Engineer: This site on a RelE family toxin, from a type II toxin-antitoxin system of Lentisphaera, mixes lysines and acidic residues with greasy side chains and backbone groups. How does a nanobody satisfy them all?

The target: MSNYKIEFKKSALKEIEKINKTDAKKIMIRIGELASEPRPFNCIKLTNDDKYRVRVGDYRVLYEIIDELLVINVVKIKHRKEVYKQN

The starting nanobody: QVKLEESGGGLVQAGGSLRLSCAASERSASESVMAWFRQAPGAEREFVAVISAGGERTYYADSVKGRFTISRDNAKVTVYLQMNNLKREDTAVYFCAVLRSRSSVTRPESYDYWGQGTQVTVSS

The two are predicted to dock like this:
Amino acid sequence: MSNYKIEFKKSALKEIEKINKTDAKKIMIRIGELASEPRPFNCIKLTNDDKYRVRVGDYRVLYEIIDELLVINVVKIKHRKEVYKQN
Amino acid sequence: QVKLEESGGGLVQAGGSLRLSCAASERSASESVMAWFRQAPGAEREFVAVISAGGERTYYADSVKGRFTISRDNAKVTVYLQMNNLKREDTAVYFCAVLRSRSSVTRPESYDYWGQGTQVTVSS
């Protein structure tokens, strides 16, 4: 059984800290589920930059899968209405 | 801008060991996937080993698996390559590199920042 290690970019950790506790818990649970299923049925692959996206309520989680390392790197966590602002 | 400086190369007898180090100038490198590549004269750069940002996951080229160990010390922003049971075919310039945010970790074009390299020469 392969379990992926979940890693976070520092900026993604800061984004989750600003989200209310209820939504942050839901987001963290869904991120944790990626460890055993990195490509859930409802994920979207963003082919141009080799990233994946899942929805959790009103939020979108952008992540990378590095199969050779069995690592998922969470890159960005944004409310769906904030997708126009990239830092 | 990340500056990478490799060290620890040199001349070693076949069967011997060396430990390479790669120090990064920017703390941000401790949040990045880092890798070692090598280049023999007249050859293309080839993948050697890669380590996750957290340091807990590694992947190796088949030619070095079981003999080389990649590790990192994120407090020192440094990546290491312990090379054991060295063979003549390990002779090359060794480069460390920092991954751009791509998932193709074994290809040189996935890496944005490279060191200048350190020579490893394995004599019989």

Analyst: Every structure and binding effect here is a model's prediction, with no assay behind it. Numbering is sequential along each chain, not by an antibody scheme. Changes are always to the nanobody, made on the baseline, the best design so far.

Engineer: Take tyrosine 59 to tryptophan and serine 104 to leucine. Tyr59 rests on the target's Glu68, and Ser104 grazes its Asp50. Would this mutant outcompete the baseline?

Analyst: No, it is predicted to lose badly, with no reliable docking. Either larger side chain may crowd the interface.

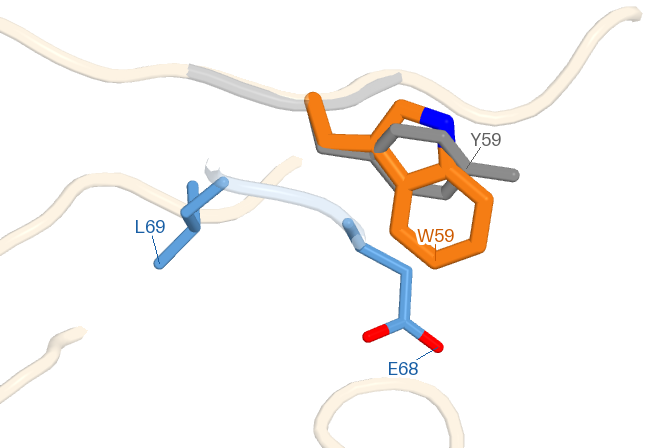
Tyrosine 59 to tryptophan, overlaid on the baseline pose by Glu68 and Leu69, with the old side chain gray, the new orange and target residues blue. Here and below, any dashes link polar atoms that lie close in one sampled model; the text goes by what most predictions agree on, which may be fewer bonds.

Engineer: In CDR1, Ser30 has no steady partner, while Glu31 lies against the target's Lys10 and bonds to its backbone. With serine 30 to glutamate and glutamate 31 to aspartate, do we lose affinity?

Analyst: No, we are predicted to gain it, so both enter the baseline. Glu30 forms a salt bridge with Lys10. Asp31 keeps the backbone bond and adds packing and hydrogen bonding to the target's Lys9, perhaps because a shorter acid sits closer.

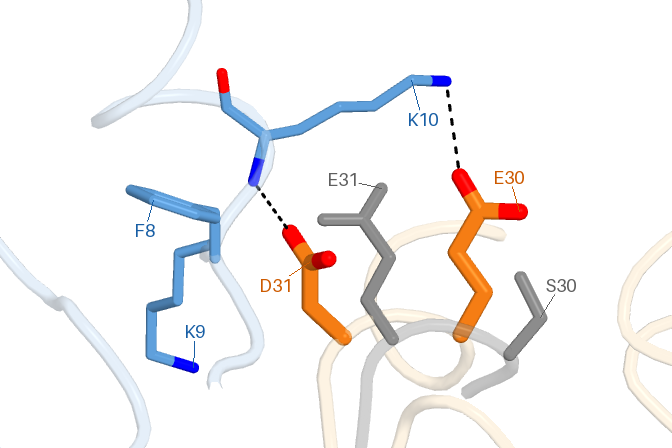
Serine 30 to glutamate and glutamate 31 to aspartate, with target Phe8, Lys9 and Lys10.

Engineer: Ser52 hydrogen-bonds to the target's Glu7, and Ser101 brushes its Asp50. Describe serine 52 to tyrosine plus serine 101 to tyrosine.

Analyst: Decline, predicted to be steep. No dependable pose emerges; these spots may lack room for rings.

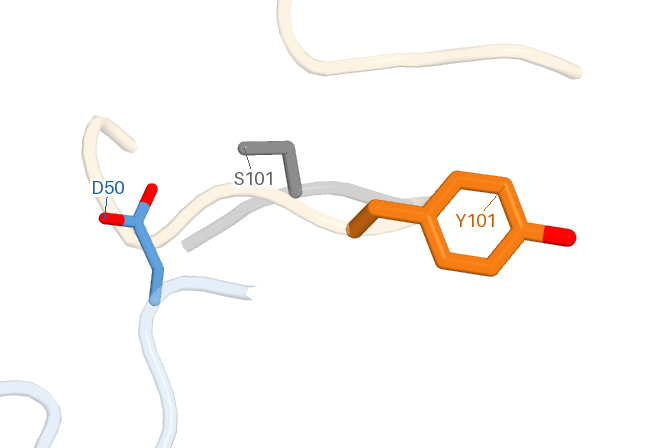
Serine 101 to tyrosine, overlaid on the baseline pose near target Asp50.

Engineer: Ile51 skims the target's Leu69, and Ala53's backbone bonds to its Glu7. Would isoleucine 51 to valine with alanine 53 to arginine bind less well?

Analyst: Yes, far less well in the model, which cannot place it with confidence. Arginine may be too large for this part of CDR2.

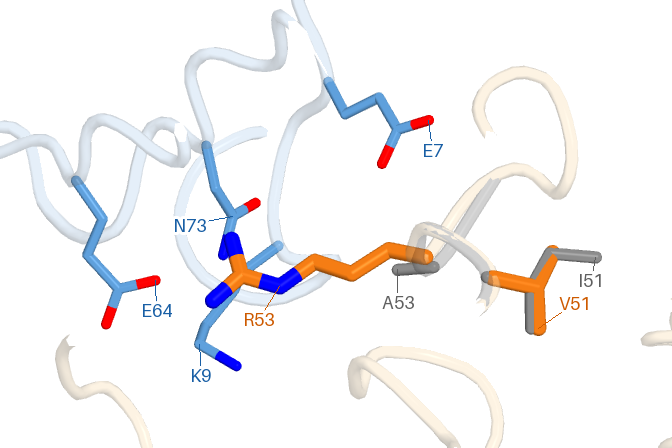
Isoleucine 51 to valine and alanine 53 to arginine, overlaid on the baseline pose near target Glu7 and Lys9.

Engineer: I only have budget for improvements. Does glycine 54 to glutamate with arginine 102 to serine qualify? Gly54's backbone bonds to the target's Glu7; Arg102 bonds to its Asp50 backbone and leans on Glu64 and Ile66.

Analyst: It qualifies; predicted binding goes up, and both carry forward. Glu54 pairs with the target's Lys5, despite nearby Glu7's like charge. Ser102 keeps the backbone bond, and Ser101 and Ser103 now bond to Asp50 too, suggesting CDR3 settles closer.

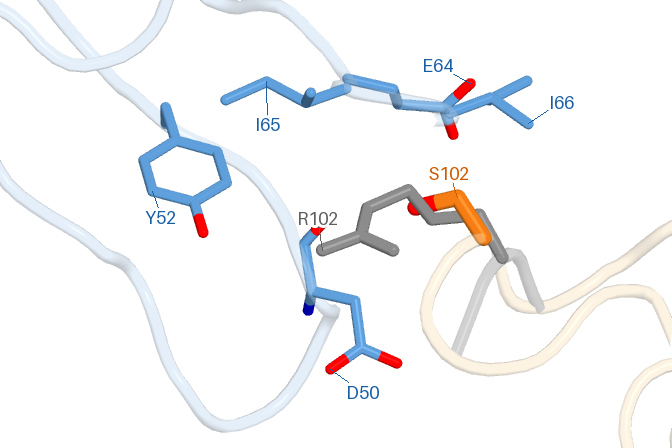
Arginine 102 to serine, with target Asp50, Glu64 and Ile66.

Engineer: Would aspartate 31 to asparagine with serine 102 to arginine outcompete the baseline? Asp31 holds the target's Lys9 and Lys10, and Ser102 its Asp50 backbone.

Analyst: No, it is expected to lose. Asn31 lets go of Lys9, and Arg102 trades the Asp50 bond for packing on the target's Glu64. Either loss could matter.

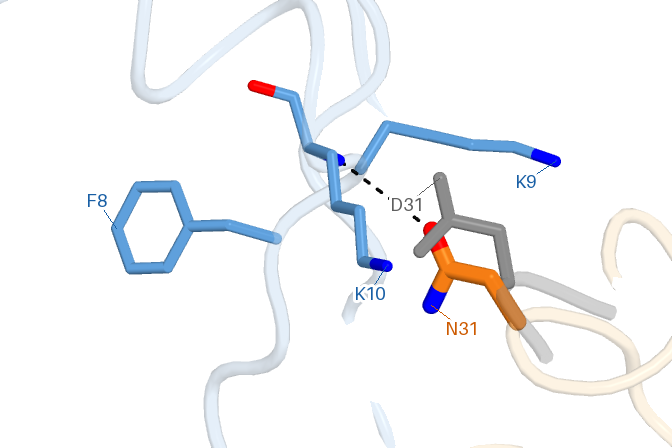
Aspartate 31 to asparagine, with target Lys9 and Lys10.

Engineer: Val50 sits on the target's Leu69. Arg57 bonds to the target backbone at Asn3, Leu69 and Leu70, and lies against Lys5, Leu69 and Val71. Do valine 50 to lysine and arginine 57 to lysine cost affinity?

Analyst: Yes, predicted affinity falls sharply, and no credible pose remains. Lys50 would put charge against a greasy residue, and Lys57 lacks arginine's broad array of hydrogen-bond donors.

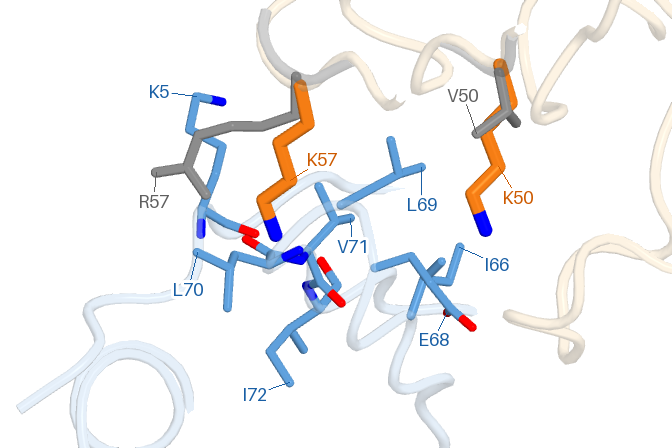
Valine 50 to lysine and arginine 57 to lysine, overlaid on the baseline pose near target Lys5, Leu69 and Val71.

Engineer: Glu30 pairs with the target's Lys10, and Val33 just reaches its Ile66 and Leu69. A verdict on glutamate 30 to glutamine with valine 33 to methionine?

Analyst: Decline, as modelled. Gln30 hydrogen-bonds to Lys10 and Met33 packs on both greasy residues, but Ser101 and Ser103 lose their Asp50 bonds. Methionine may nudge CDR3 aside.

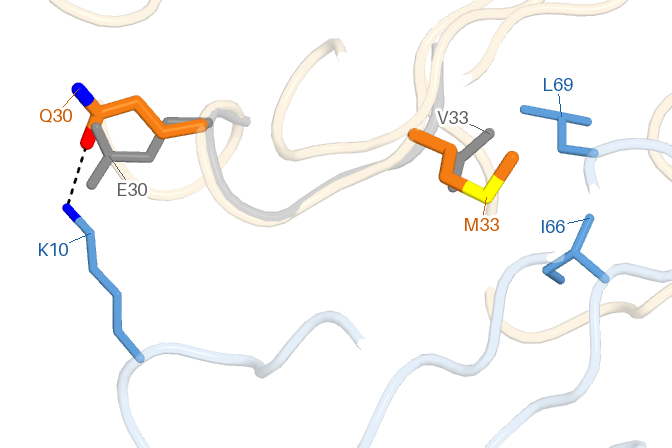
Glutamate 30 to glutamine and valine 33 to methionine, with target Lys10, Ile66 and Leu69.

Engineer: Asp31 grips the target's Lys9 and Lys10, and Glu54 its Lys5 and Glu7. Would aspartate 31 to tyrosine with glutamate 54 to aspartate bind less well?

Analyst: Yes, much less well by prediction. Asp54 keeps both partners, but Tyr31 merely rests on Lys10, and Glu30's salt bridge goes. The ring is the likelier culprit.

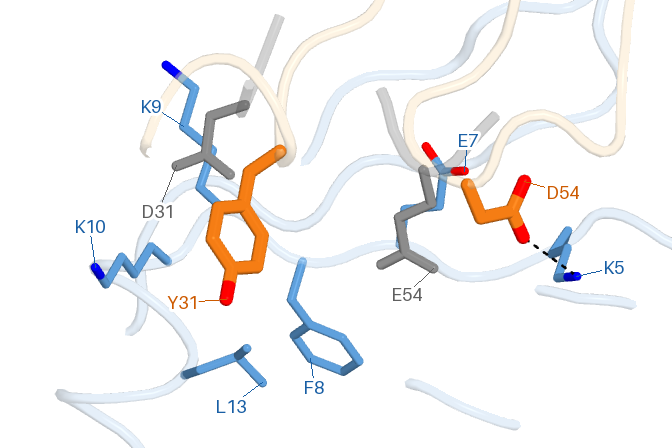
Aspartate 31 to tyrosine and glutamate 54 to aspartate, with target Lys5, Glu7, Lys9 and Lys10.

Engineer: Does aspartate 31 to serine with alanine 53 to glycine earn my budget? Asp31 bonds to the target's Lys9 and Lys10, and Ala53's backbone to its Glu7.

Analyst: It doesn't; computed binding goes down. Gly53 keeps its bond, while Ser31 only touches Lys9, so the lost CDR1 hydrogen bonds probably matter.

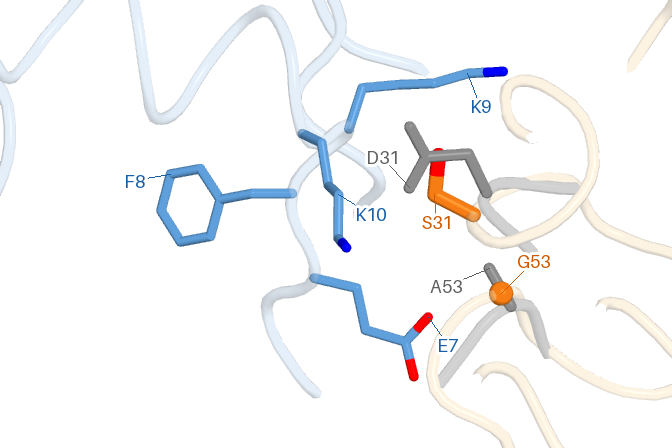
Aspartate 31 to serine and alanine 53 to glycine, with target Glu7, Lys9 and Lys10.

Engineer: Ile51 grazes the target's Leu69, while Arg57 and Ser102 bond to target backbone. Would isoleucine 51 to leucine, arginine 57 to glutamate and serine 102 to alanine beat the baseline?

Analyst: No, the prediction has it losing. Leu51 still hardly touches. Glu57 packs where arginine did, but it and Ala102 make no backbone bonds, and Glu54's salt bridge breaks. Packing alone seems insufficient.

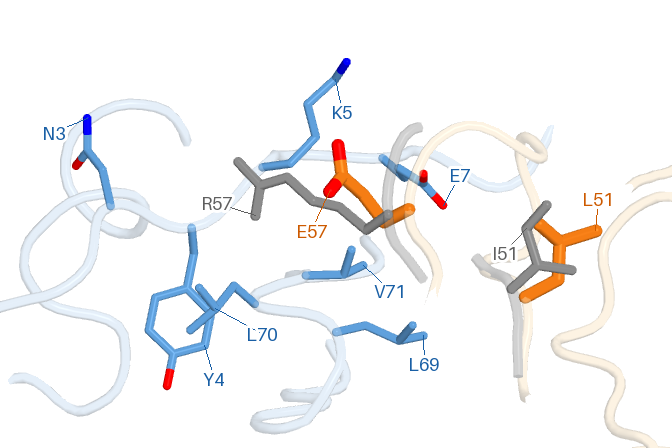
Isoleucine 51 to leucine and arginine 57 to glutamate, with target Asn3, Lys5, Leu69, Leu70 and Val71.

Engineer: Asp31 holds the target's Lys9 and Lys10, Glu54 holds its Lys5 and Glu7, and Leu99 skims its Ile66. Do we lose affinity with aspartate 31 to phenylalanine, glutamate 54 to proline and leucine 99 to isoleucine?

Analyst: Yes, heavily, the model says. Phe31 and Pro54 only pack, on Lys10 and Glu7, and Ile99 has no steady contact. Hydrophobic side chains apparently cannot replace those polar bonds.

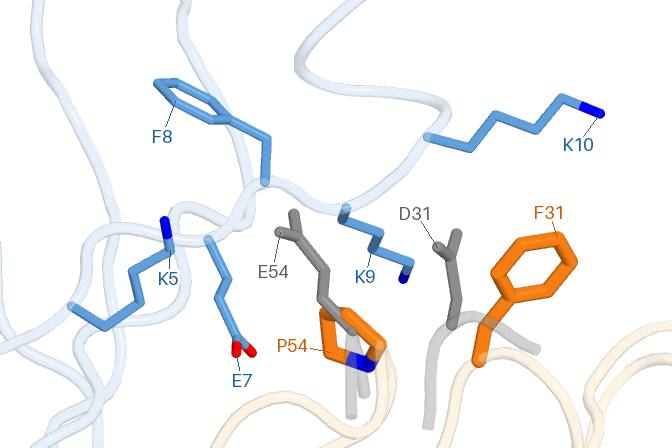
Aspartate 31 to phenylalanine and glutamate 54 to proline, with target Lys5, Glu7, Lys9 and Lys10.

Engineer: Glu30 and Glu56 pair with the target's Lys10 and Lys5, respectively, and Val105 touches its Glu68. A verdict on glutamate 30 to aspartate, glutamate 56 to arginine and valine 105 to lysine?

Analyst: Decline, and a large predicted one, without a trustworthy pose. Arg56 may repel Lys5, though the other changes could contribute.

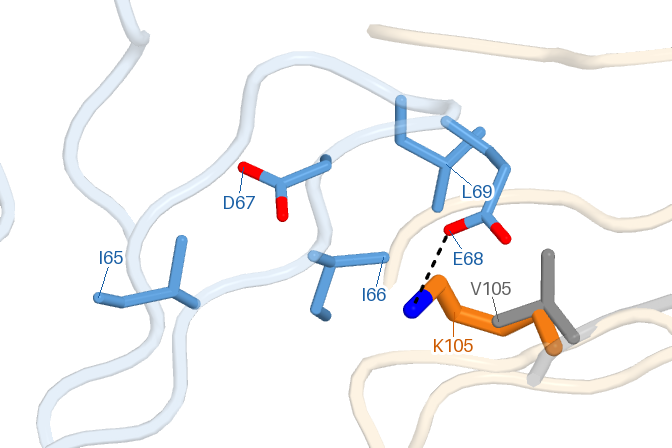
Valine 105 to lysine, with target Ile66, Asp67 and Glu68.

Engineer: Glu54 and Glu56 both form salt bridges with the target's Lys5. Would glutamate 54 to serine with glutamate 56 to serine bind less well?

Analyst: No, about as well in the model, so the baseline stays. Both serines bond to the target's Glu7, and Ser56 to Lys5 as well. New hydrogen bonds and less repulsion plausibly offset the lost bridges.

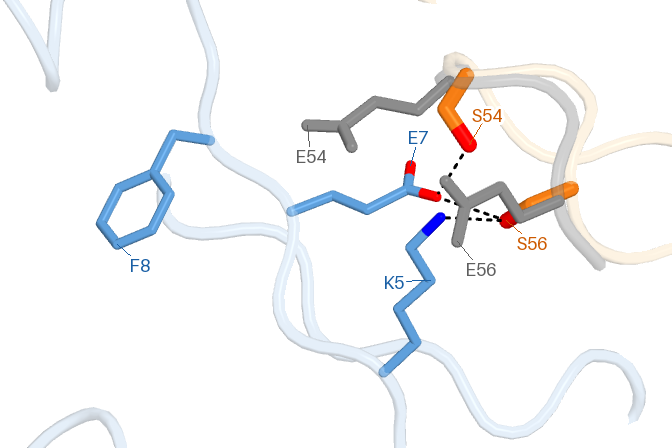
Glutamate 54 to serine and glutamate 56 to serine, with target Lys5 and Glu7.

Engineer: Arg57 ties into the target's backbone, and Thr58 brushes its Glu68 and Leu69. Is arginine 57 to tyrosine with threonine 58 to glutamate worth funding?

Analyst: It isn't; predicted binding drops a long way. Tyr57 keeps the packing without the backbone bonds, Glu58 hardly touches, and Glu54 loses its salt bridge. Arginine's hydrogen bonds again look important.

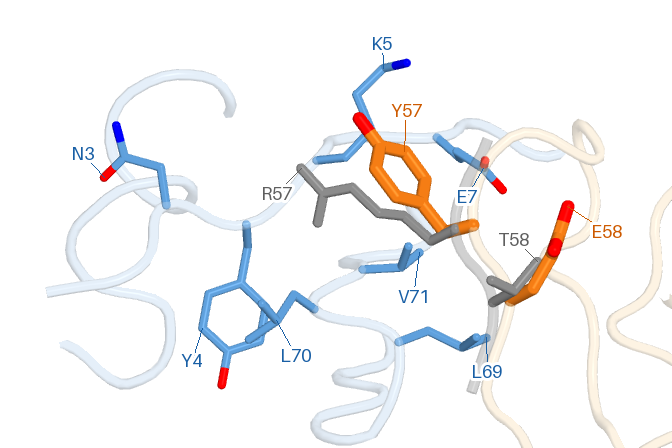
Arginine 57 to tyrosine and threonine 58 to glutamate, with target Asn3, Lys5, Leu69, Leu70 and Val71.

Engineer: Ile51 just meets the target's Leu69, and Ala53's backbone bonds to its Glu7. Would isoleucine 51 to arginine with alanine 53 to proline outcompete the baseline?

Analyst: No, it is expected to lose. Arg51 adds no contact, and Pro53 has no amide hydrogen for Glu7. Gly55 bonds there instead, but Glu54's salt bridge breaks, suggesting a shifted loop.

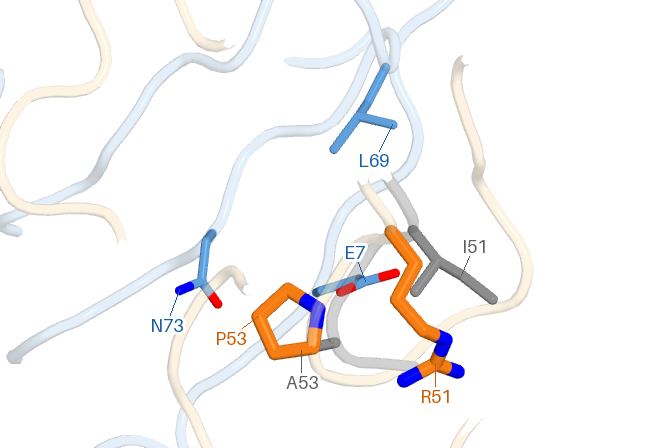
Isoleucine 51 to arginine and alanine 53 to proline, with target Glu7 and Leu69.

Engineer: Glu30 pairs with the target's Lys10, Val105 rests on its Glu68, and Asp112 has no steady partner. With glutamate 30 to serine, valine 105 to alanine and aspartate 112 to glycine, do we lose affinity?

Analyst: No, predicted affinity rises, and all three join the baseline. Ser30 gives up the salt bridge, but Ala105 adds a backbone bond to Glu68, and Val33 packs on the target's Ile66 and Leu69. Alanine may allow a closer fit; contacts reveal no role for Gly112.

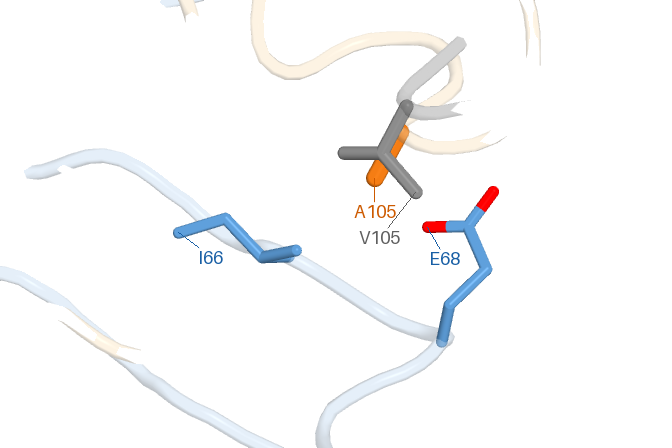
Valine 105 to alanine, with target Ile66 and Glu68.

Engineer: Glu56 pairs with the target's Lys5, and Ser102 bonds to its Asp50 backbone. A verdict on the effect of glutamate 56 to threonine with serine 102 to proline?

Analyst: None, as predicted, so the baseline stands. Thr56 bonds to the target's Glu7 and Pro102 packs on Asp50 and Glu64, perhaps compensating for the lost backbone bond and Lys5 bridges.

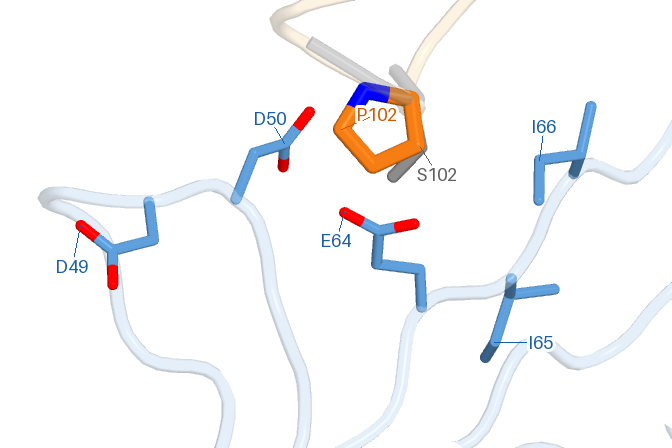
Serine 102 to proline, with target Asp50, Glu64 and Ile66.

Engineer: Glu54 holds the target's Lys5 and Glu7, and Ser102 its Asp50 backbone. Would glutamate 54 to glycine with serine 102 to arginine bind less well?

Analyst: Yes, less well in the model. Arg102 gains a salt bridge to the target's Glu64 but leaves Asp50, and Gly54 keeps only the Glu7 backbone bond. The earlier pair of changes thus seems to help, though neither is isolated.

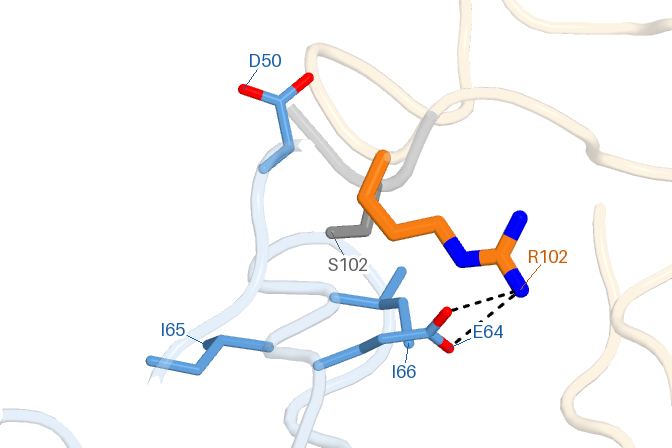
Serine 102 to arginine, with target Asp50, Glu64 and Ile66.

Engineer: Which design comes out best, and what does this target want?

Analyst: The one carrying Asp31, Glu54, Ser102, Ala105 and Gly112, with serine back at 30. It has a confidently modelled interface and is predicted to bind far better than the start.

Its sequence: QVKLEESGGGLVQAGGSLRLSCAASERSASDSVMAWFRQAPGAEREFVAVISAEGERTYYADSVKGRFTISRDNAKVTVYLQMNNLKREDTAVYFCAVLRSSSSATRPESYGYWGQGTQVTVSS

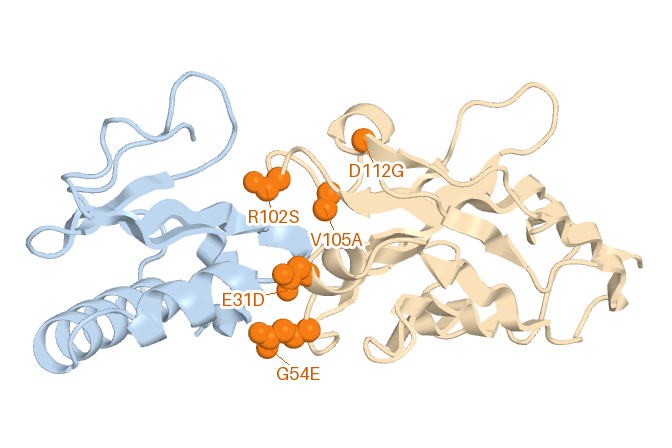
The final complex, target pale blue and nanobody pale orange, with side chains that differ from the start as orange spheres.

Analyst: Changes came in groups, so individual credit is inferred. The predictions favor nanobody Arg57 bonding to the target's backbone, and Asp31 against its Lys9 and Lys10; an acid at 30 is dispensable. They favor small residues at 52 and 53 that bond to the target's Glu7, and acids or small hydroxyl side chains at 54 and 56 by its Lys5. Valines at 33 and 50 cover the target's Leu69. Compact residues at 101 to 103 suit its Asp50, while Tyr59 and Ala105 meet its Glu68. Avoid replacing Arg57, aromatic rings at 31, 52 or 101, and new positive charges at 50, 53, 56 or 102.